# VapC minibinder: interface edits

The target was ribonuclease VapC, a bacterial protein of the PIN-domain family that acts as the toxin of a toxin–antitoxin pair. The binder was a 65-residue helical minibinder. Edits were tried in turn on the best design so far, called the parent here. Structures and effects alike were computed: nothing was measured in the lab, and each effect was called from how well a structure prediction model rated the interface.

Target sequence: MTGLDCNILVQLALADHPANAATVAVVQAEVQSSNRLVFPPLVINEFLHIITDARRFNPPLTMVEALDWVENFLANPAVGLLEPTPESLRQTLRWMREFNLGRKRILDTHLAAVLHTAGVRRLLTSNPGDFTVFGVFEIITPEKV

Starting binder: QKPPELTEEEFELLENTEDEETYDKLSKKLMFIFLVYYSSSRKAGKWRKTRQYKLAKKFFKRMKQ

The predicted pose of the binder on its target:
Amino acid sequence: MTGLDCNILVQLALADHPANAATVAVVQAEVQSSNRLVFPPLVINEFLHIITDARRFNPPLTMVEALDWVENFLANPAVGLLEPTPESLRQTLRWMREFNLGRKRILDTHLAAVLHTAGVRRLLTSNPGDFTVFGVFEIITPEKV
Amino acid sequence: QKPPELTEEEFELLENTEDEETYDKLSKKLMFIFLVYYSSSRKAGKWRKTRQYKLAKKFFKRMKQ
Repeated sequence: MTGLDCNILVQLALADHPANAATVAVVQAEVQSSNRLVFPPLVINEFLHIITDARRFNPPLTMVEALDWVENFLANPAVGLLEPTPESLRQTLRWMREFNLGRKRILDTHLAAVLHTAGVRRLLTSNPGDFTVFGVFEIITPEKV
Repeated sequence: QKPPELTEEEFELLENTEDEETYDKLSKKLMFIFLVYYSSSRKAGKWRKTRQYKLAKKFFKRMKQ
């Protein structure tokens, strides 16, 4: 299993994204290695919020386009959802305290805790520096274009 | 750009083969095609109506069971 950060979904969804080709290559390697791509449902919420934002993209996706993308993505057998649990919440709170993390780190720490408590050690992200602090992941980053 | 497609022969082989290597290769090819090409946000509506897409969705439903 390989965890996905939201930026990976954004980079896959936009064929003209500067990191698209590099992201496609890494995702292909994970699928070829039988590494299922996993994430909590909150990553989808973040994706919908980001991809429809006109301040980030010109043009952004419409909400209908974004929902269609998500439906198609989740239908793929290579993709799976991980449910948050009371234990993953406790882990989130522990890491927030241990590393003195502020409000801007809540969503990253949630992602990390859901992956970690599910036994997922591989994490695919374009922001490796956001996750090194937890010390539990093999972090895979698409090459910059 | 048009997505790559499995041929009818490749779909029949995917459904009927007992060879693990062949099954693994073709199923991964199909999953990847759909992960990248048929998930294209601005063209997904057109691709969803193709025969290729409908066959793959039927196969994916069986795989998730």

## The site

The site on VapC was mostly helical. One stretch ran from Leu12 to Gln32, with Val24, Val27 and Val31 offering greasy surface and Asn20, Gln28 and Gln32 polar groups. A second ran from Glu65 to Ala75 and included Asp68, Trp69, Asn72 and Phe73. Loops added Pro59, Leu61, Asn76 and Pro77. The binder covered this surface with its helices 2, 3 and 4.

## L35T + S39A + K57R

In the starting design, Leu35 on helix 2 packed against target Phe73 and Asn76. Ser39, near the end of that helix, packed on target Trp69 and hydrogen-bonded it through its backbone. Lys57 on helix 4 had no steady contact.

One would expect this mutant to bind the target more weakly than the parent, which was kept. The model gave no dependable placement for the new side chains, so their contacts are unknown. Thr is smaller and more polar than Leu, which may have suited the Phe73 surface less well, but the three edits were not separated.

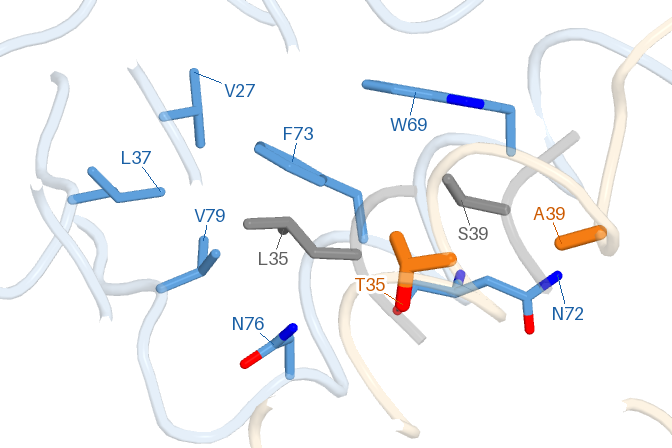
Close-up of L35T and S39A near target Trp69, Phe73 and Asn76, with the old side chains gray, the new ones orange and the target's residues blue. Dashes in these pictures mark polar contacts in a single prediction; some don't hold up in repeat predictions, and the text doesn't count them.

## K28R + M31F + K64E

All three residues touched the target. The side chain of Lys28 hydrogen-bonded Ser34 and the backbone of Gln32, and packed on Val31. Met31 packed on target Asn76, Pro77 and Ala78, with a backbone hydrogen bond to Asn76. Lys64, at the end of helix 4, bonded the backbone of target Leu74 and sat near target Arg36, a like charge.

In silico, the mutant's affinity declined relative to the parent, which stayed in place. The predicted interface was too uncertain to read new contacts. Glu64 is shorter than Lys and negative, so it may have lost the bond to Leu74. The other two edits could have contributed as well.

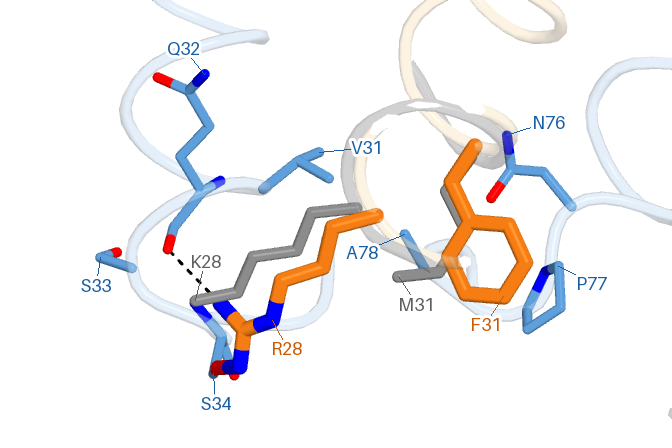
Close-up of K28R and M31F near target Gln32, Ser34, Asn76 and Pro77.

## D24T + L35R + K64E

Asp24, early in helix 2, only grazed target Ser34. Leu35 and Lys64 had the contacts described above.

Where these edits were made, the binder's predicted affinity slipped, and the parent was retained. Again no contacts could be assigned with confidence. Arg35 put a charge where Leu had packed on Phe73, a plausible cost, though K64E came along too.

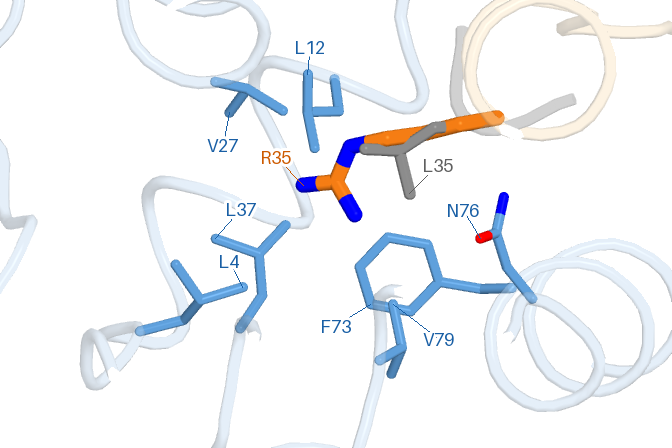
Close-up of L35R near target Val27, Phe73 and Asn76, with the mutant laid onto the earlier design's pose.

## F32I + A44M

Phe32 on helix 2 packed on target Val24 and Gln28. Ala44 on helix 3 had no steady contact.

One would expect this mutant to bind the target more tightly than the parent, and it became the new parent. Ile32 packed on Gln28, Val31 and Gln32, while Met44 reached Asp68, Trp69 and Asn72. Met is much longer than Ala, which probably explains its new contacts. How the gain divided between the two edits is unknown.

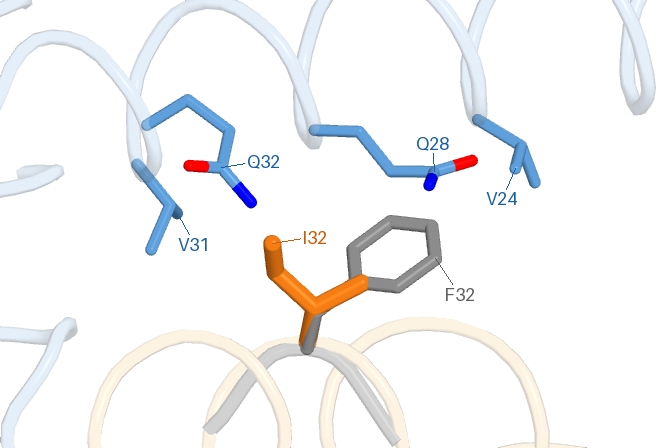
Close-up of F32I near target Val24, Gln28, Val31 and Gln32.

## Y38I + S41A

Tyr38, near the end of helix 2, just brushed target Asn72. Ser41, at the start of helix 3, paired backbone to backbone with target Ala13, hydrogen-bonded that backbone with its side chain as well, and packed on Leu61.

In silico, the mutant's affinity improved over the parent, and both edits were carried forward. Ile38 still only brushed Asn72. Ala41 gave up the side-chain hydrogen bond but kept the backbone pairing, and packed on Ala13, Leu61 and Trp69. A small nonpolar side chain plausibly suits that greasy patch, although Y38I may share the credit.

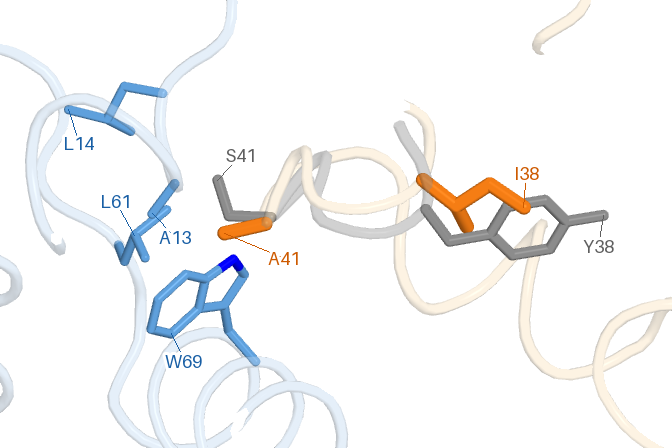
Close-up of Y38I and S41A near target Ala13, Leu61 and Trp69.

## S40N + R48A + F59L

Ser40, in the loop between helices 2 and 3, lightly touched target Ala13, Ala15 and Trp69. Arg48 on helix 3 formed a salt bridge with target Glu71. Phe59 on helix 4 had no steady contact.

Where these edits were made, the binder's predicted affinity climbed, and the mutant became the parent. Asn40 packed on Ala15, perhaps because it is larger than Ser. Ala48 and Leu59 made no steady contact. The contacts do not explain why losing the salt bridge carried no visible penalty.

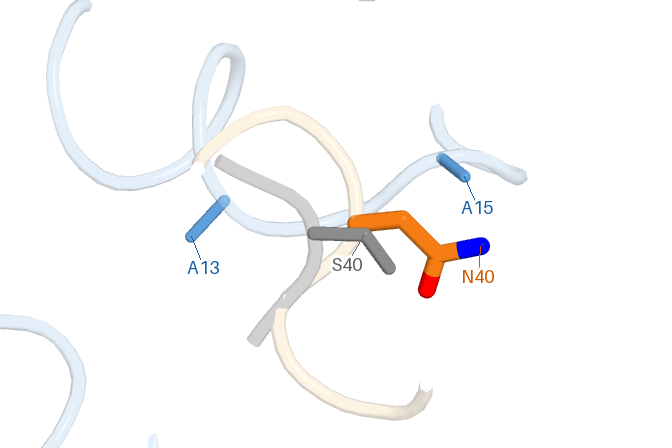
Close-up of S40N near target Ala13 and Ala15.

## L35E + A41G + F60E

In the new parent, Leu35 packed on target Val27 and Gln28, and Ala41 kept its contacts with Ala13, Leu61 and Trp69. Phe60 on helix 4 packed on target Ala75, Asn76 and Pro77.

One would expect this mutant to bind the target far more weakly than the parent, which was kept. The model could not place the edited residues reliably. Two negative charges had replaced nonpolar side chains at packed positions, a likely burden, but A41G cannot be excluded.

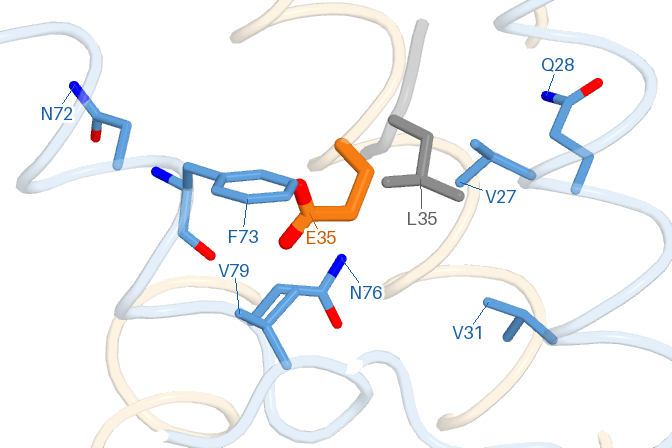
Close-up of L35E near target Val27, Gln28 and Phe73, with the mutant laid onto the earlier design's pose.

## V36S + M44S

Val36 on helix 2 barely met target Gln28. Met44 packed on Asp68, Trp69 and Asn72.

In silico, the mutant's affinity declined relative to the parent, which remained. Ser36 gained a hydrogen bond to Gln28, but Ser44 only grazed Asn72. Ser is probably too short to replace Met's packing, and the new hydrogen bond did not make up the difference.

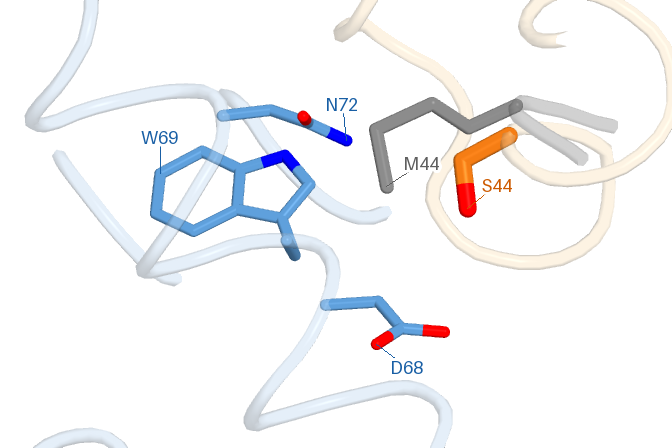
Close-up of M44S near target Asp68, Trp69 and Asn72.

## M44I + Y53W + F60D

Met44 and Phe60 had the packing contacts already described. Tyr53 on helix 4 hydrogen-bonded target Asn72.

Where these edits were made, the binder's predicted affinity slipped a long way, and the parent stood. No trustworthy contacts came with the prediction. Asp60 placed a charge at a position that had packed on Ala75 and Pro77, a probable liability, but the shares of the other two edits are unknown.

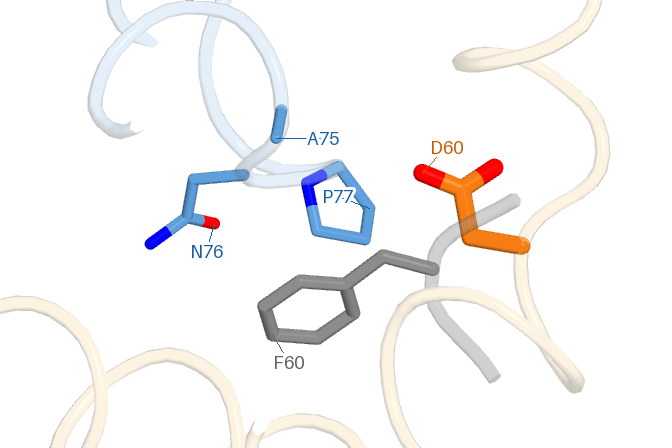
Close-up of F60D near target Ala75, Asn76 and Pro77.

## I32V + F60L + M63L

Ile32 packed on target Gln28, Val31 and Gln32, with a backbone hydrogen bond to Gln28. Phe60 packed on Ala75, Asn76 and Pro77, and Met63, also on helix 4, on Pro77.

One would expect this mutant to bind the target more weakly than the parent, which was retained. Val32 kept the backbone bond but lost Gln32, Leu60 kept only Pro77, and Leu63 still packed there. The smaller side chains at 32 and 60 probably covered less of the target.

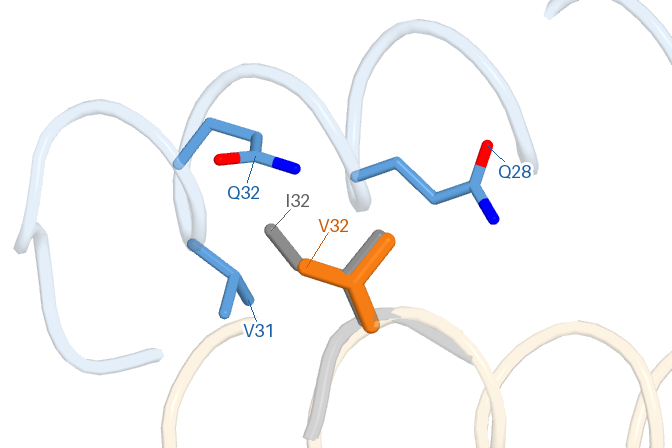
Close-up of I32V near target Gln28, Val31 and Gln32.

## I38V + S39D + R42T

Ile38 now packed on target Trp69, Asn72 and Phe73, with a backbone hydrogen bond to Trp69. Ser39 made a backbone hydrogen bond to Asn20. Arg42 on helix 3 packed on Leu61, and its side chain bonded the backbone of Pro59.

In silico, the mutant's affinity fell far below the parent's, and the parent stayed. Val38 barely touched Trp69 and Asn72, Asp39 packed on Ala15 without the bond to Asn20, and Thr42 only grazed Glu65. Thr is probably too short to make Arg42's contacts, but losses at all three positions coincided.

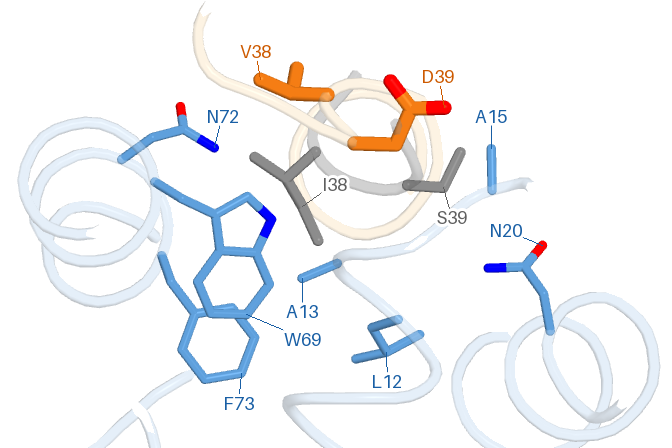
Close-up of I38V and S39D near target Ala15, Asn20, Trp69 and Asn72.

## F34K + A41G

Phe34 on helix 2 packed on target Asn72. Ala41 paired with the Ala13 backbone and packed on Ala13, Leu61 and Trp69.

Where these edits were made, the binder's predicted affinity slipped badly, leaving the parent unchanged. Lys34 scarcely touched Asn72 and Asn76. Gly41 kept the backbone pairing but not the packing, as might be expected of a residue with no side chain. Which edit cost more cannot be told.

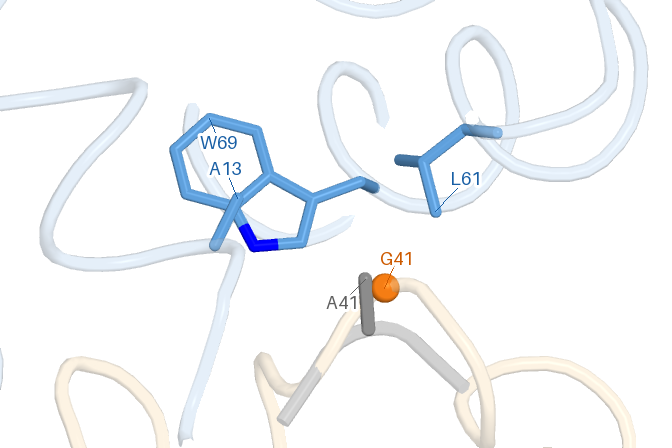
Close-up of A41G near target Ala13, Leu61 and Trp69.

## I32F + I38Y + A48R

Ile32 and Ile38 held the packing and backbone hydrogen bonds described above. Ala48 had no steady contact.

One would expect this mutant to bind the target far more weakly than the parent, which was kept. Phe32 packed on Val24 and Gln28 but lost the backbone bond, and Tyr38 merely brushed Asn72. Arg48 formed salt bridges with Asp68 and Glu71, which evidently did not compensate. The bulkier aromatic rings may have fitted these two positions poorly.

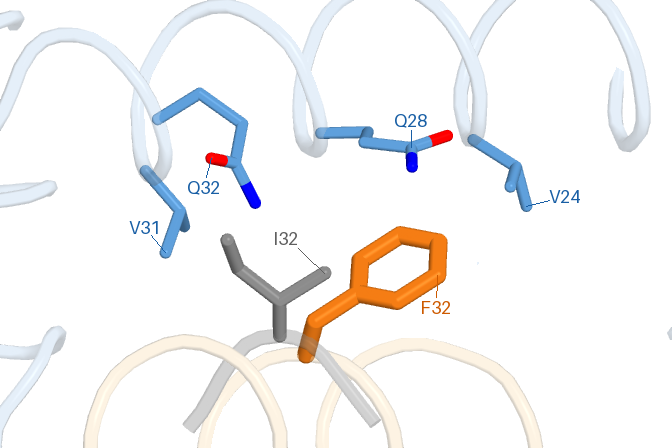
Close-up of I32F near target Val24, Gln28, Val31 and Gln32.

## I32L + L35K + A41G

The parent's Ile32, Leu35 and Ala41 all packed on the target, with Leu35 against Val27 and Gln28.

In silico, the mutant's affinity dropped far below the parent's, so the parent held. The new side chains had no reliable placement. Lys35 brought a positive charge to a position that had packed on Val27, a likely handicap, though the effect of I32L alone remains unknown.

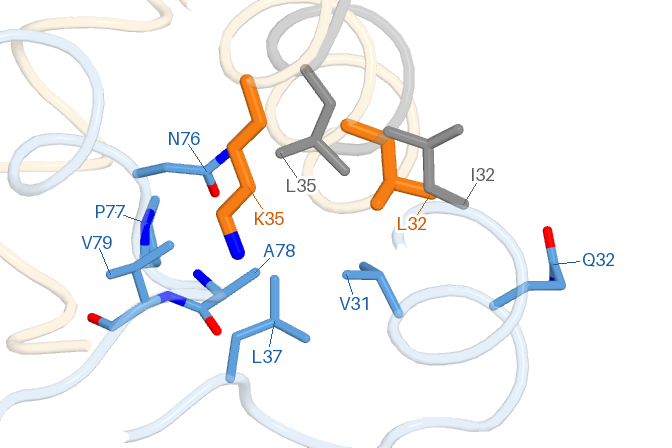
Close-up of I32L and L35K near target Val31, Gln32 and Asn76, with the mutant laid onto the earlier design's pose.

## S27A + M31Q

Ser27 on helix 2 had no steady contact. Met31 packed on target Asn76, Pro77 and Ala78, and its backbone bonded Asn76.

Where these edits were made, the binder's predicted affinity was preserved, and the parent was not replaced. Ala27 made no steady contact, and Gln31 kept every contact of Met31. The two side chains are similar in length, which may be why the swap was tolerated.

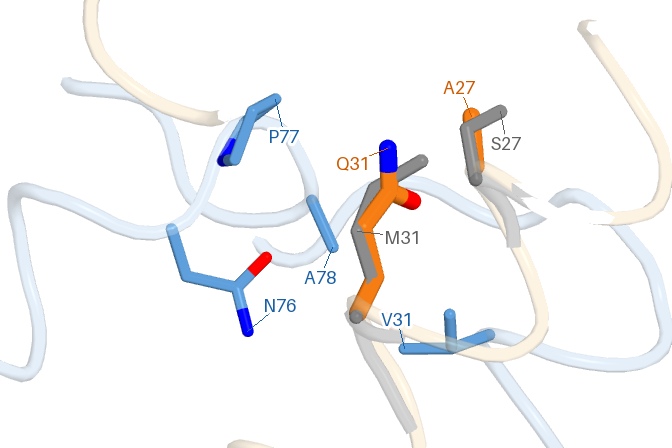
Close-up of S27A and M31Q near target Val31, Asn76, Pro77 and Ala78.

## K28T + I32M

Lys28 still hydrogen-bonded Ser34 and the Gln32 backbone through its side chain. Ile32 had its usual packing and its backbone bond to Gln28.

One would expect this mutant to bind the target just as tightly as the parent, which stayed in place. Thr28 lost both hydrogen bonds and packed on Val31 instead. Met32 kept all of Ile32's contacts, plausibly because it too is nonpolar and of fair size. The contacts do not show why losing Lys28's bonds cost so little.

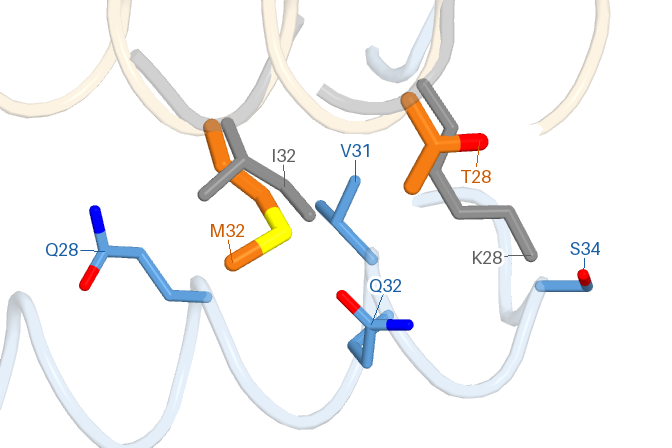
Close-up of K28T and I32M near target Gln28, Val31, Gln32 and Ser34.

## F34W + G45R + T50S

Phe34 packed on target Asn72. Gly45 on helix 3 and Thr50, in the loop after it, had no steady contact.

In silico, the mutant's affinity improved over the parent, and its edits were carried forward. Trp34 packed on Asn72 and Asn76, and its side chain bonded the Asn72 backbone. Trp is larger than Phe and can hydrogen-bond, which probably accounts for the added contacts. Arg45 and Ser50 still made none, though neither was tested apart from F34W.

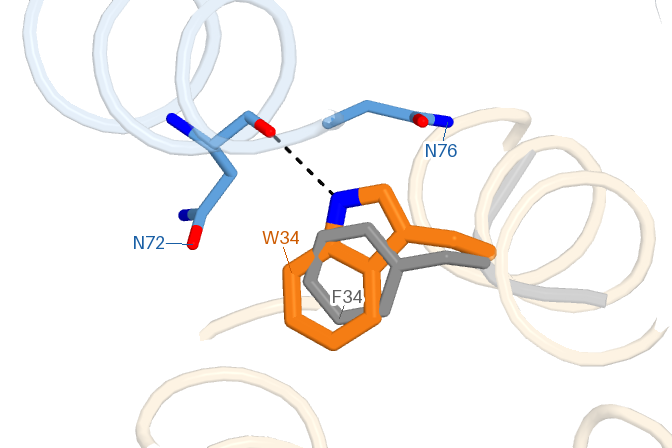
Close-up of F34W near target Asn72 and Asn76.

## The best design

The last mutant was the best overall. It combined F32I, F34W, Y38I, S40N, S41A, A44M, G45R, R48A, T50S and F59L, and was predicted to bind far better than the starting design.

Final binder: QKPPELTEEEFELLENTEDEETYDKLSKKLMIIWLVYISNARKMRKWAKSRQYKLAKKLFKRMKQ

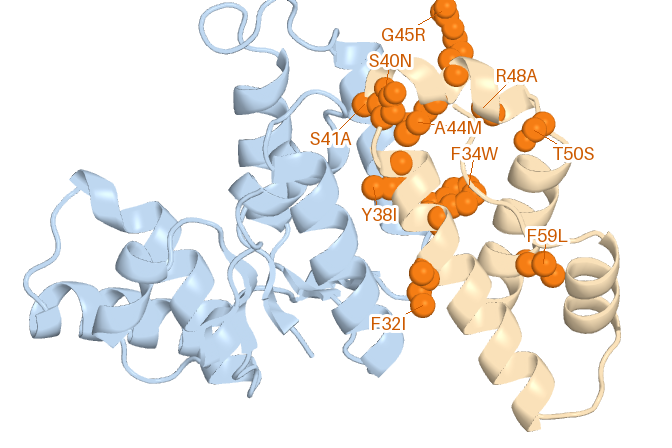
The whole final complex, with the target pale blue, the binder pale orange and the side chains that differ from the start shown as orange spheres.

## What this target wants from a binder

The predictions favor a helix 2 with a nonpolar face. Position 32 did well with Ile or Met against Gln28, Val31 and Gln32, while mutants with Val, Leu or Phe there fared worse. Position 35 favored Leu: Thr, Arg, Glu and Lys all appeared in weaker mutants. At 34, a large aromatic looked best beside Asn72, and Lys did not. Ile at 38 was preferred to Val or Tyr.

At the turn into helix 3, Ala41 fitted between Ala13, Leu61 and Trp69, and every mutant with Gly there did far worse. Met44 was favored over Ser and Ile near Trp69. Arg42 seems worth keeping for Pro59 and Leu61, on the evidence of one combined mutant. A salt bridge from position 48 appeared dispensable.

On helix 4, Phe60 should stay aromatic against Ala75 and Pro77: acids there came with large predicted losses, and Leu with a plain one. Lys64 is better not made acidic. Positions 28 and 31 were more forgiving, accepting Thr and Gln respectively.

Above all, the predictions advise against placing charges at the packed positions 34, 35 and 60. Since nearly every edit was tested in company, these preferences are well-supported guesses, not isolated effects.